Client: What surface does the binder cover? The target is MmcQ, a protein from Pseudomonadota: MDRQTLLDYVARRYLTVPEYPWRKHPDYAVLRHRGSGKWYAVLMDVSAAKLGLAGSANVPLANIKAAPDLVQLLRVQTGFLPAYHMNKTHWLSVRLDGSADAETVKALLDGSFALTQAV

The starting design is a 65-residue minibinder: SIRALRYYKAKADNLAARIIVVKHVLARTTSKKNKKKIRKFLRNLQRQHNYWFKLFKEMRAILAQ

The predicted pose of the binder on its target:
């Protein structure tokens, strides 16, 4: 899964228009519900060192909200990490460098969207 | 009530999405031991989904009358 494929998916499926609220990080994006404004994903670009990974390269990430049982299952799967800077019980980081299975990430986004939907 | 219907649907939809994620993880898992653990986890999610989906269907039928 990569950043552009993720953005295309949520635009097509949810009509999400990404927002860029951080001037110092112009490519960081918030994906939110159109009505309620609740966040269901955050896109970032984070140095490997800050993630406890080897090297100095930036790693494209998505933080995605998920049920705690799902977070525990996924955090040990290839391409997934404990949430960067967000609550590690309810959020999960996904590498957008092609290492995470795209169908798993699409389903995870669907889960986050449903979980954050106003009722 | 309409509020109850929406709540049951939201619960069922979240569990349906979680089931799909777990099915993708299961399909990529090669260890027999890990497959068994994930299948058990999946069955538990399916039971929870069936509970909320049944409530949703029953409430929808009541409100359609």
């Amino acid at each position: 899964m990569d950043r552009q494929t993720l953005l295309d998916y949520v635009a097509r499926r949810y009509l999400t228009v990404p927002e860029y609220p951080w001037r110092k990080h112009p490519d960081y994006a918030v994906l939110r519900h159109r009505g309620s404004g609740k966040w269901y994903a955050v896109l970032m670009d984070v140095s490997a060192a800050k993630l406890g990974l080897a090297g100095s390269a930036n790693v494209p990430l998505a933080n995605i909200k998920a049920a705690p049982d799902l977070v525990q299952l996924l955090r040990v799967q290839t391409g997934f990490l404990p949430a960067y800077h967000m609550n590690k019980t309810h959020w999960l980081s996904v590498r957008l460098d092609g290492s995470a299975d795209a169908e798993t990430v699409k389903a995870l986004l669907d889960g986050s969207f449903a979980l954050t939907q106003a009722v | 009530s309409i509020r109850a219907l929406r709540y049951y649907k939201a619960k069922a939809d979240n569990l349906a999405a979680r089931i799909i994620v777990v099915k993708h993880v299961l399909a990529r898992t090669t260890s027999k031991k890990n497959k068994k653990k994930i299948r058990k986890f999946l069955r538990n999610l399916q039971r929870q989904h069936n509970y909320w989906f049944k409530l949703f269907k029953e409430m929808r039928a009541i409100l359609a009358q």

Consultant: It covers a largely helical patch, with the target's Leu70, Leu73, Leu74, Ala107 and Leu108 bordered by acidic Asp69, Asp101 and Glu103. The binder's first helix makes most of the contacts. Both the structures and the binding outcomes here are computed predictions, with nothing measured.

Client: The first candidate has two binder mutations, phenylalanine in place of Ile20 and arginine in place of Lys54. How does it fare?

Consultant: It comes out ahead in the prediction and becomes the template, our running best. Ile20 lies against the target's Ala107, while the larger ring also reaches Glu103. Nearby, the binder's Val21 trades Ala107 for Thr104, and its His24 leaves Glu103 and Thr104 to hydrogen-bond with Asp101. Position 54 makes no lasting contact, so the ring is the likelier cause, though neither mutation appears alone.

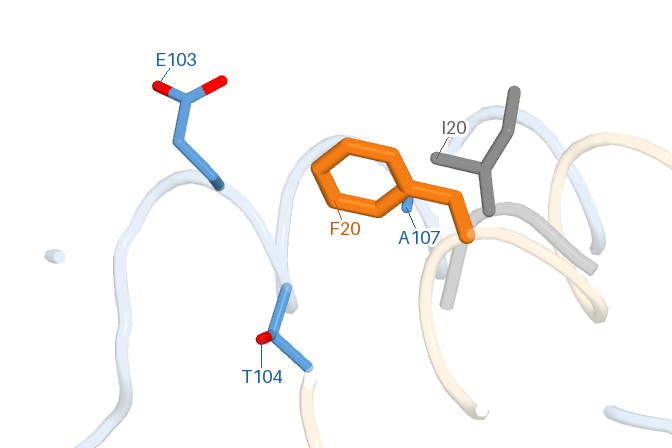
Phenylalanine in place of Ile20 near Glu103, Thr104 and Ala107, with the old side chain gray, the new one orange and target residues blue. Only one of the repeated predictions is pictured each time, with dashes for its possible hydrogen bonds; the text goes by what most predictions agree on, which may be fewer bonds.

Client: What about phenylalanine in place of Tyr7, glycine in place of Ala10 and asparagine in place of Arg18?

Consultant: The prediction is about level, so the template stays. Position 7 shifts from the target's Ala118 to Val119, and Gly10 leaves Ala118, only grazing Ala114 and Gln117. Asn18 keeps Leu70 but loses Ala67 and the salt bridge to Asp69. That bridge may be dispensable, unless other changes compensate.

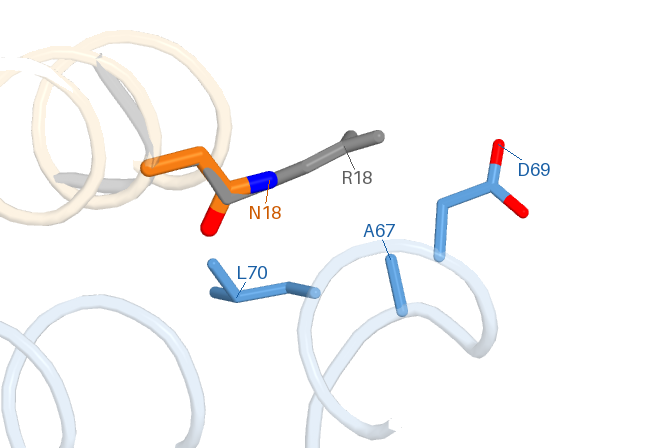
Asparagine in place of Arg18, with the target's Ala67, Asp69 and Leu70.

Client: And arginine in place of Tyr7, alone?

Consultant: It falls far behind in the prediction. Tyrosine rests on the target's Ala118 and arginine on Val119. A charged side chain may suit this nonpolar spot poorly, but so small a shift in contacts hardly explains so large a loss.

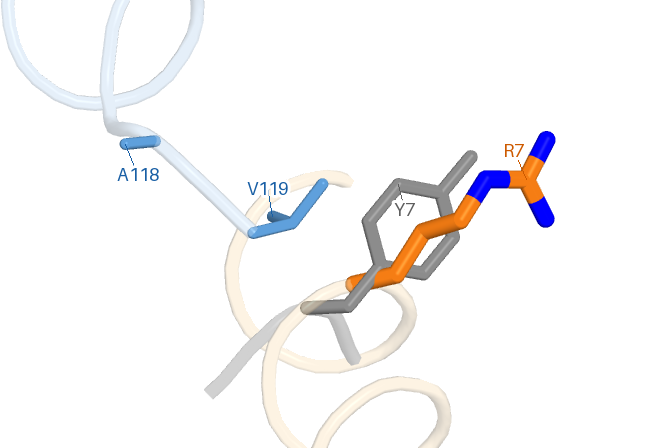
Arginine in place of Tyr7, with the target's Ala118 and Val119.

Client: What does isoleucine in place of Val21 do?

Consultant: It is predicted to boost binding, and joins the template. Valine already nestles among the target's Leu70, Leu74, Thr104 and Leu108. Isoleucine keeps them all and adds Ala107, suggesting that its extra carbon fills spare room in a hydrophobic pocket.

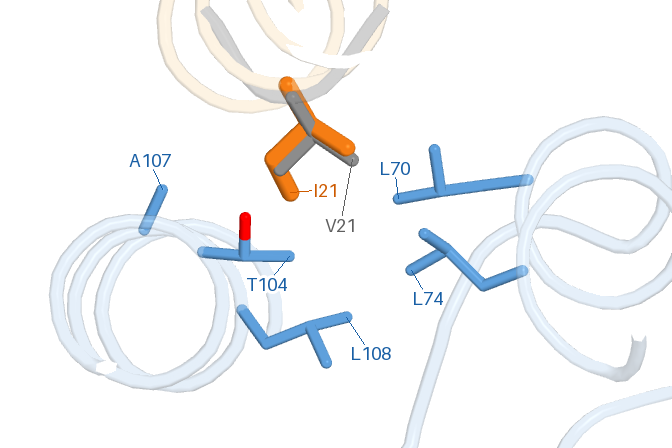
Isoleucine in place of Val21, with the target's Leu70, Leu74, Thr104, Ala107 and Leu108.

Client: How about glutamine in place of Glu58?

Consultant: Predicted binding is essentially unchanged, and the template keeps glutamate. Neither residue engages the target from this spot on the second helix, so the lost charge probably matters little.

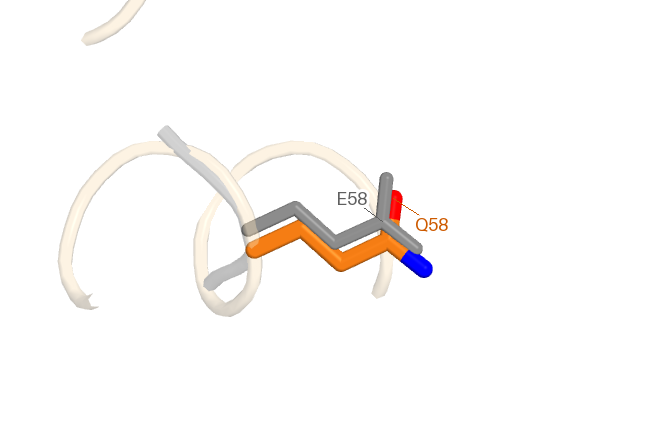
Glutamine in place of Glu58, with no target residue close enough to draw.

Client: Suppose we put valine in place of Tyr7, tyrosine in place of Asp13 and leucine in place of Val25?

Consultant: That candidate comes out behind in the prediction and is set aside. In this template Tyr7 has no stable contact, whereas Val7 touches the target's Val119. Position 13 just brushes Ala114 either way, and Leu25 adds Gln77 to valine's contact with Leu73. These added contacts don't explain the setback, and no one mutation can be blamed.

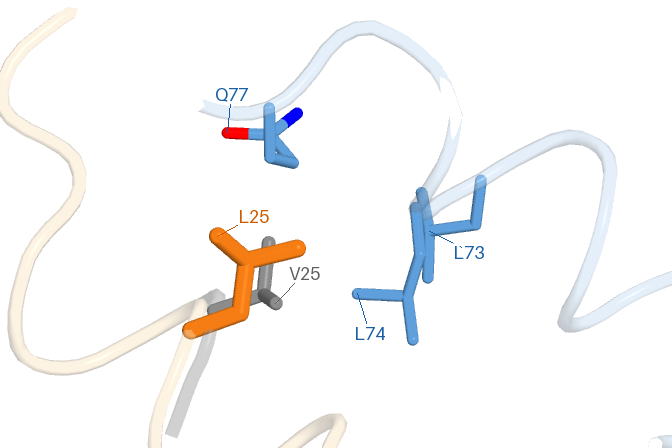
Leucine in place of Val25, with the target's Leu73, Leu74 and Gln77.

Client: Does alanine in place of Lys33 matter?

Consultant: It leaves the prediction about where it is, and the template too. This second-helix position has no regular partner on the target with either side chain.

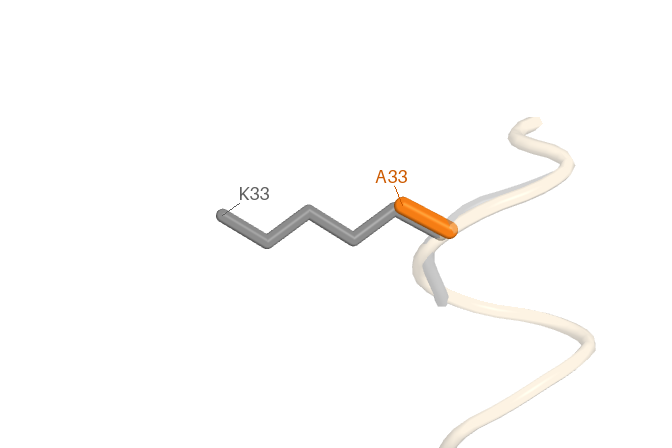
Alanine in place of Lys33, with no target residue near enough to show.

Client: What happens with valine in place of Ala17, lysine in place of Arg18 and arginine in place of Ile21?

Consultant: Together they are predicted to diminish binding sharply, and the model finds no reliable placement for the binder. In the template, Ala17 touches the target's Asp110, Arg18 pairs with Asp69, and Ile21 fills the pocket. Burying arginine's charge among leucines is a plausible culprit, though the other mutations may contribute.

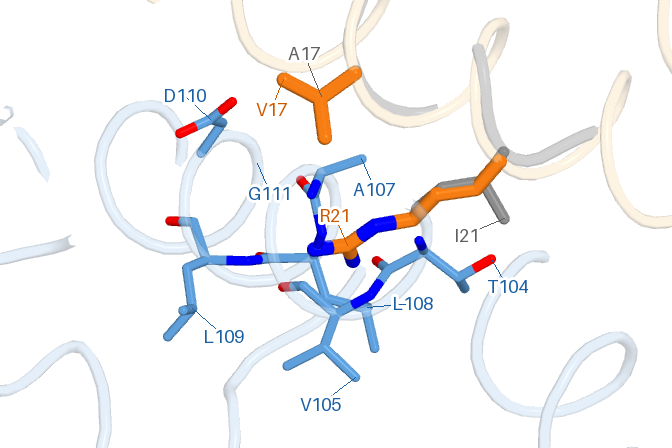
Arginine in place of Ile21 and valine in place of Ala17, laid onto the earlier design's pose, with target residues including Leu108, Asp110 and Gly111.

Client: And tryptophan in place of Tyr7 with glutamine in place of Phe20?

Consultant: The pair lands far behind in the prediction. Trp7 picks up the target's Val119, but Gln20 gives up the ring's contacts with Glu103 and Ala107. The binder's Ile21 also loses Thr104, Ala17 loses Asp110, and His24 loses its hydrogen bond to Asp101. The ring may help seat this stretch of helix, but tryptophan could share the blame.

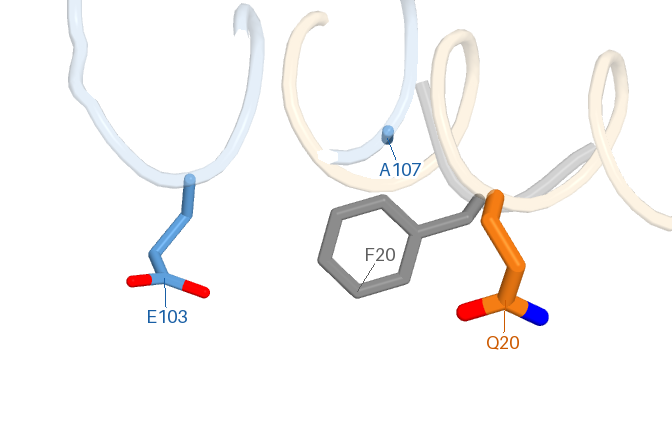
Glutamine in place of Phe20, with the target's Glu103 and Ala107.

Client: What about glycine in place of Ala17?

Consultant: Predicted binding is greatly diminished, so alanine stays. The contact with the target's Asp110 disappears, the binder's Asn14 loses its hydrogen bond to the backbone of Gly111, and Ile21 slips off Thr104. Glycine removes a methyl group and makes helices more flexible, either of which could loosen the fit.

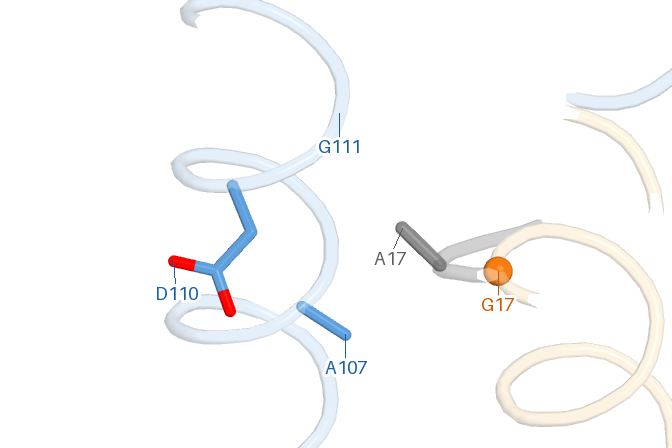
Glycine in place of Ala17, with the target's Ala107, Asp110 and Gly111.

Client: How does tyrosine in place of Ile21 fare?

Consultant: It comes out far behind in the prediction, with no trustworthy bound arrangement. The pocket around the target's Leu70, Leu74 and Leu108 accommodates valine and isoleucine, but probably lacks room for a rigid ring with a polar tip.

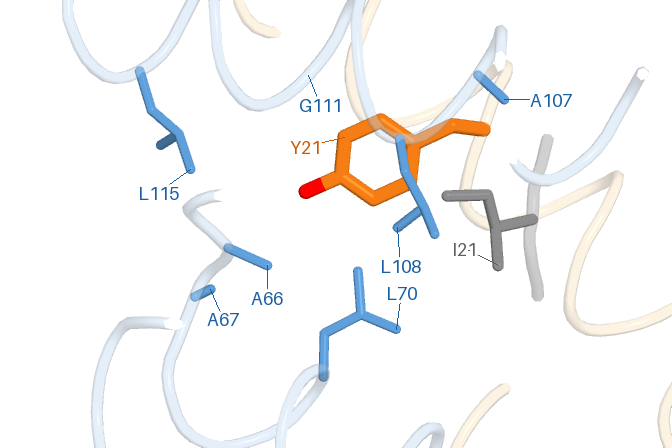
Tyrosine in place of Ile21, with target residues including Leu70, Ala107 and Leu108.

Client: And phenylalanine in place of Tyr7 with glutamate in place of Arg18?

Consultant: The prediction shows no real change, and the template stands. Phe7 gains the target's Ala118. Glu18 lies against Leu70, giving up Ala67 and the Asp69 salt bridge. Even a reversed charge is tolerated here, further suggesting that the bridge contributes little.

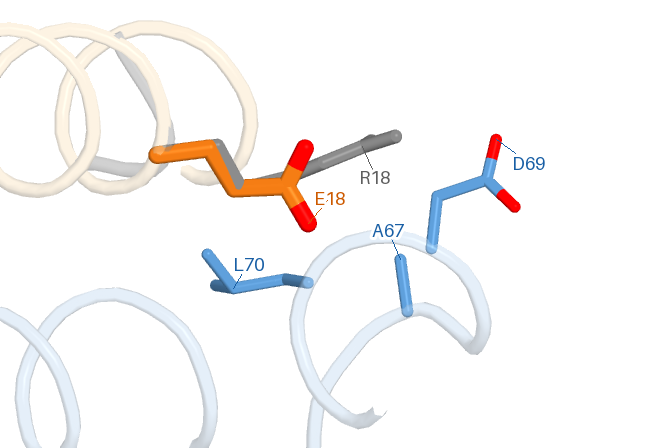
Glutamate in place of Arg18, with the target's Ala67, Asp69 and Leu70.

Client: What does asparagine in place of Arg28 do?

Consultant: It ties with the template in the prediction and is not carried forward. The salt bridge to the target's Asp101 goes, as does the hydrogen bond from the binder's His24. Water may readily substitute for such links at the rim of the interface.

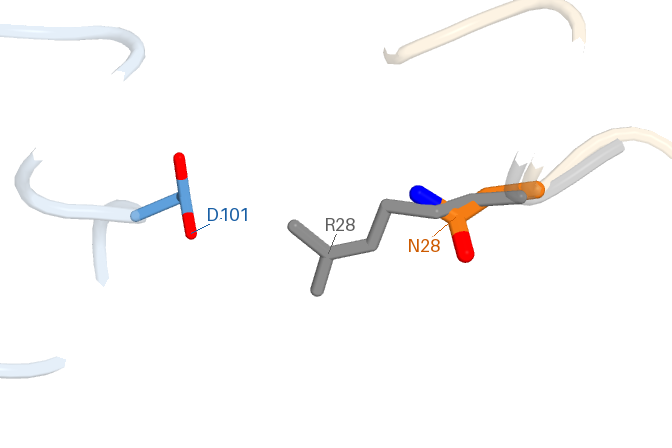
Asparagine in place of Arg28, with the target's Asp101.

Client: What of glutamine in place of Arg18, arginine in place of His24 and glutamine in place of Lys57?

Consultant: This combination is predicted to boost binding and becomes the template. Where histidine hydrogen-bonds to the target's Asp101, Arg24 forms a salt bridge and also lies against Glu103. Gln18 trades Ala67 and Asp69 for Leu70, and position 57 stays off the interface. The binder's Ala10 gains Gln117, while Ala17 loses Asp110. A long, positive side chain suits the acidic rim, but Arg24's own share is unresolved.

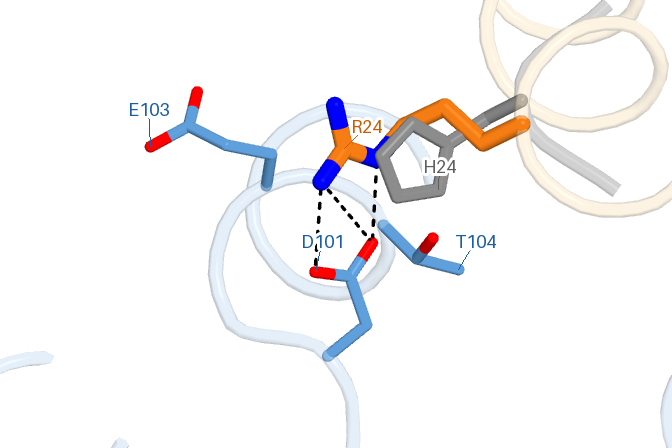
Arginine in place of His24, with the target's Asp101, Glu103 and Thr104.

Client: How about tyrosine in place of Asn14 and asparagine in place of Arg28?

Consultant: The prediction puts that far behind. Tyr14 keeps the target's Leu115 and presses against Ala67 and Gly111, but its backbone hydrogen bond moves from Gly111 to Ala67. The binder's Gln18 loses Leu70. Position 28 now has no lasting contact either way, and asparagine there is neutral in the earlier template, so suspicion falls on the bulky ring.

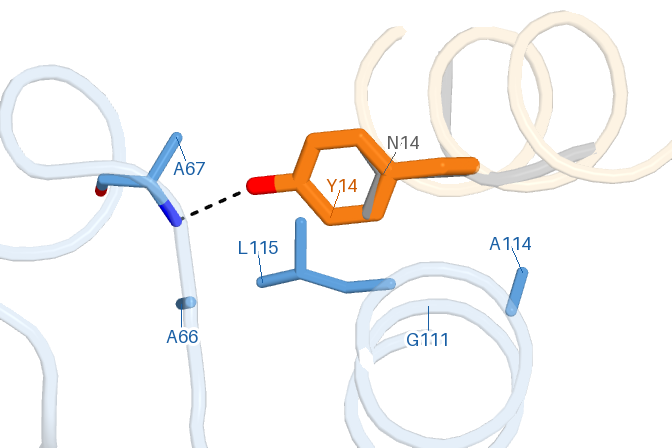
Tyrosine in place of Asn14, with target residues including Ala67, Gly111 and Leu115.

Client: And tryptophan in place of Arg6, methionine in place of Ile21 and leucine in place of Arg28?

Consultant: They are predicted to diminish binding heavily, leaving the binder's position uncertain. Of the original residues, only Ile21 consistently touches the target. Methionine is hydrophobic too, but its longer, unbranched chain may fit the pocket poorly. The other mutations cannot be ruled out.

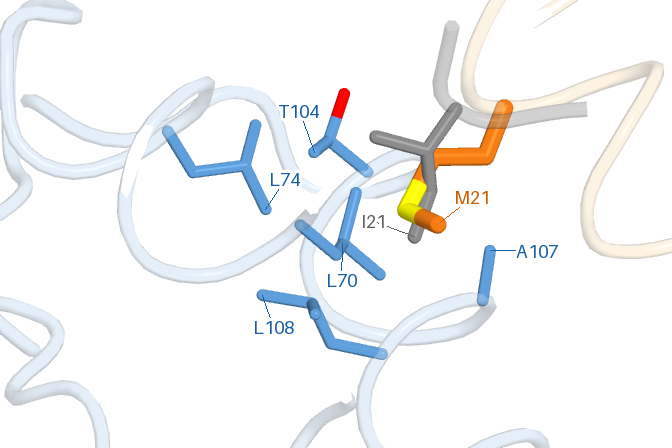
Methionine in place of Ile21, with the target's Leu70, Leu74, Thr104, Ala107 and Leu108.

Client: Which design is best overall?

Consultant: The template carrying Gln18, Phe20, Ile21, Arg24, Arg54 and Gln57 comes out far ahead of the start in the prediction, with a confidently modeled interface: SIRALRYYKAKADNLAAQIFIVKRVLARTTSKKNKKKIRKFLRNLQRQHNYWFRLFQEMRAILAQ

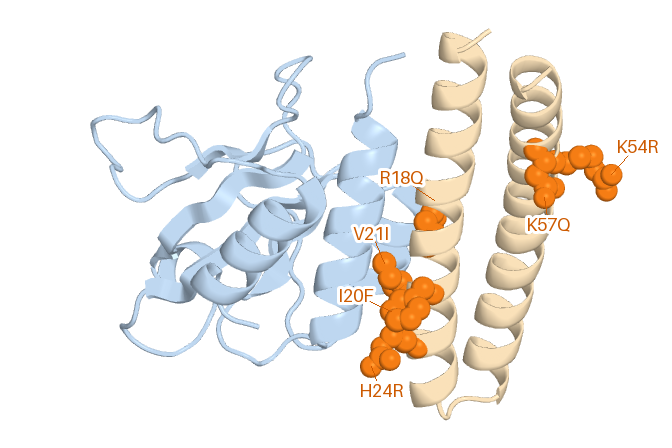
The whole final complex, with the target pale blue, the binder pale orange and side chains that differ from the start as orange spheres.

Client: So what does this target want from a binder?

Consultant: The predictions favor a compact, branched hydrophobic residue at binder position 21, with isoleucine the best of those tried against the target's Leu70, Leu74, Thr104, Ala107 and Leu108. They favor alanine over glycine at 17. Less certainly, since these change only in combinations, they favor phenylalanine at 20 over Glu103 and Ala107, arginine at 24 beside Asp101, and asparagine at 14 bonded to Gly111's backbone. The binder's Val25, Ile38 and Phe41 complete the interface by covering Leu73.

Position 18 accepts varied polar residues, and the salt bridges from Arg18 and Arg28 appear optional. The predictions argue against tyrosine at 21, glycine at 17 and arginine at 7, where tyrosine or phenylalanine serves. They also cast doubt on arginine or methionine at 21, glutamine at 20 and a bulky ring at 14.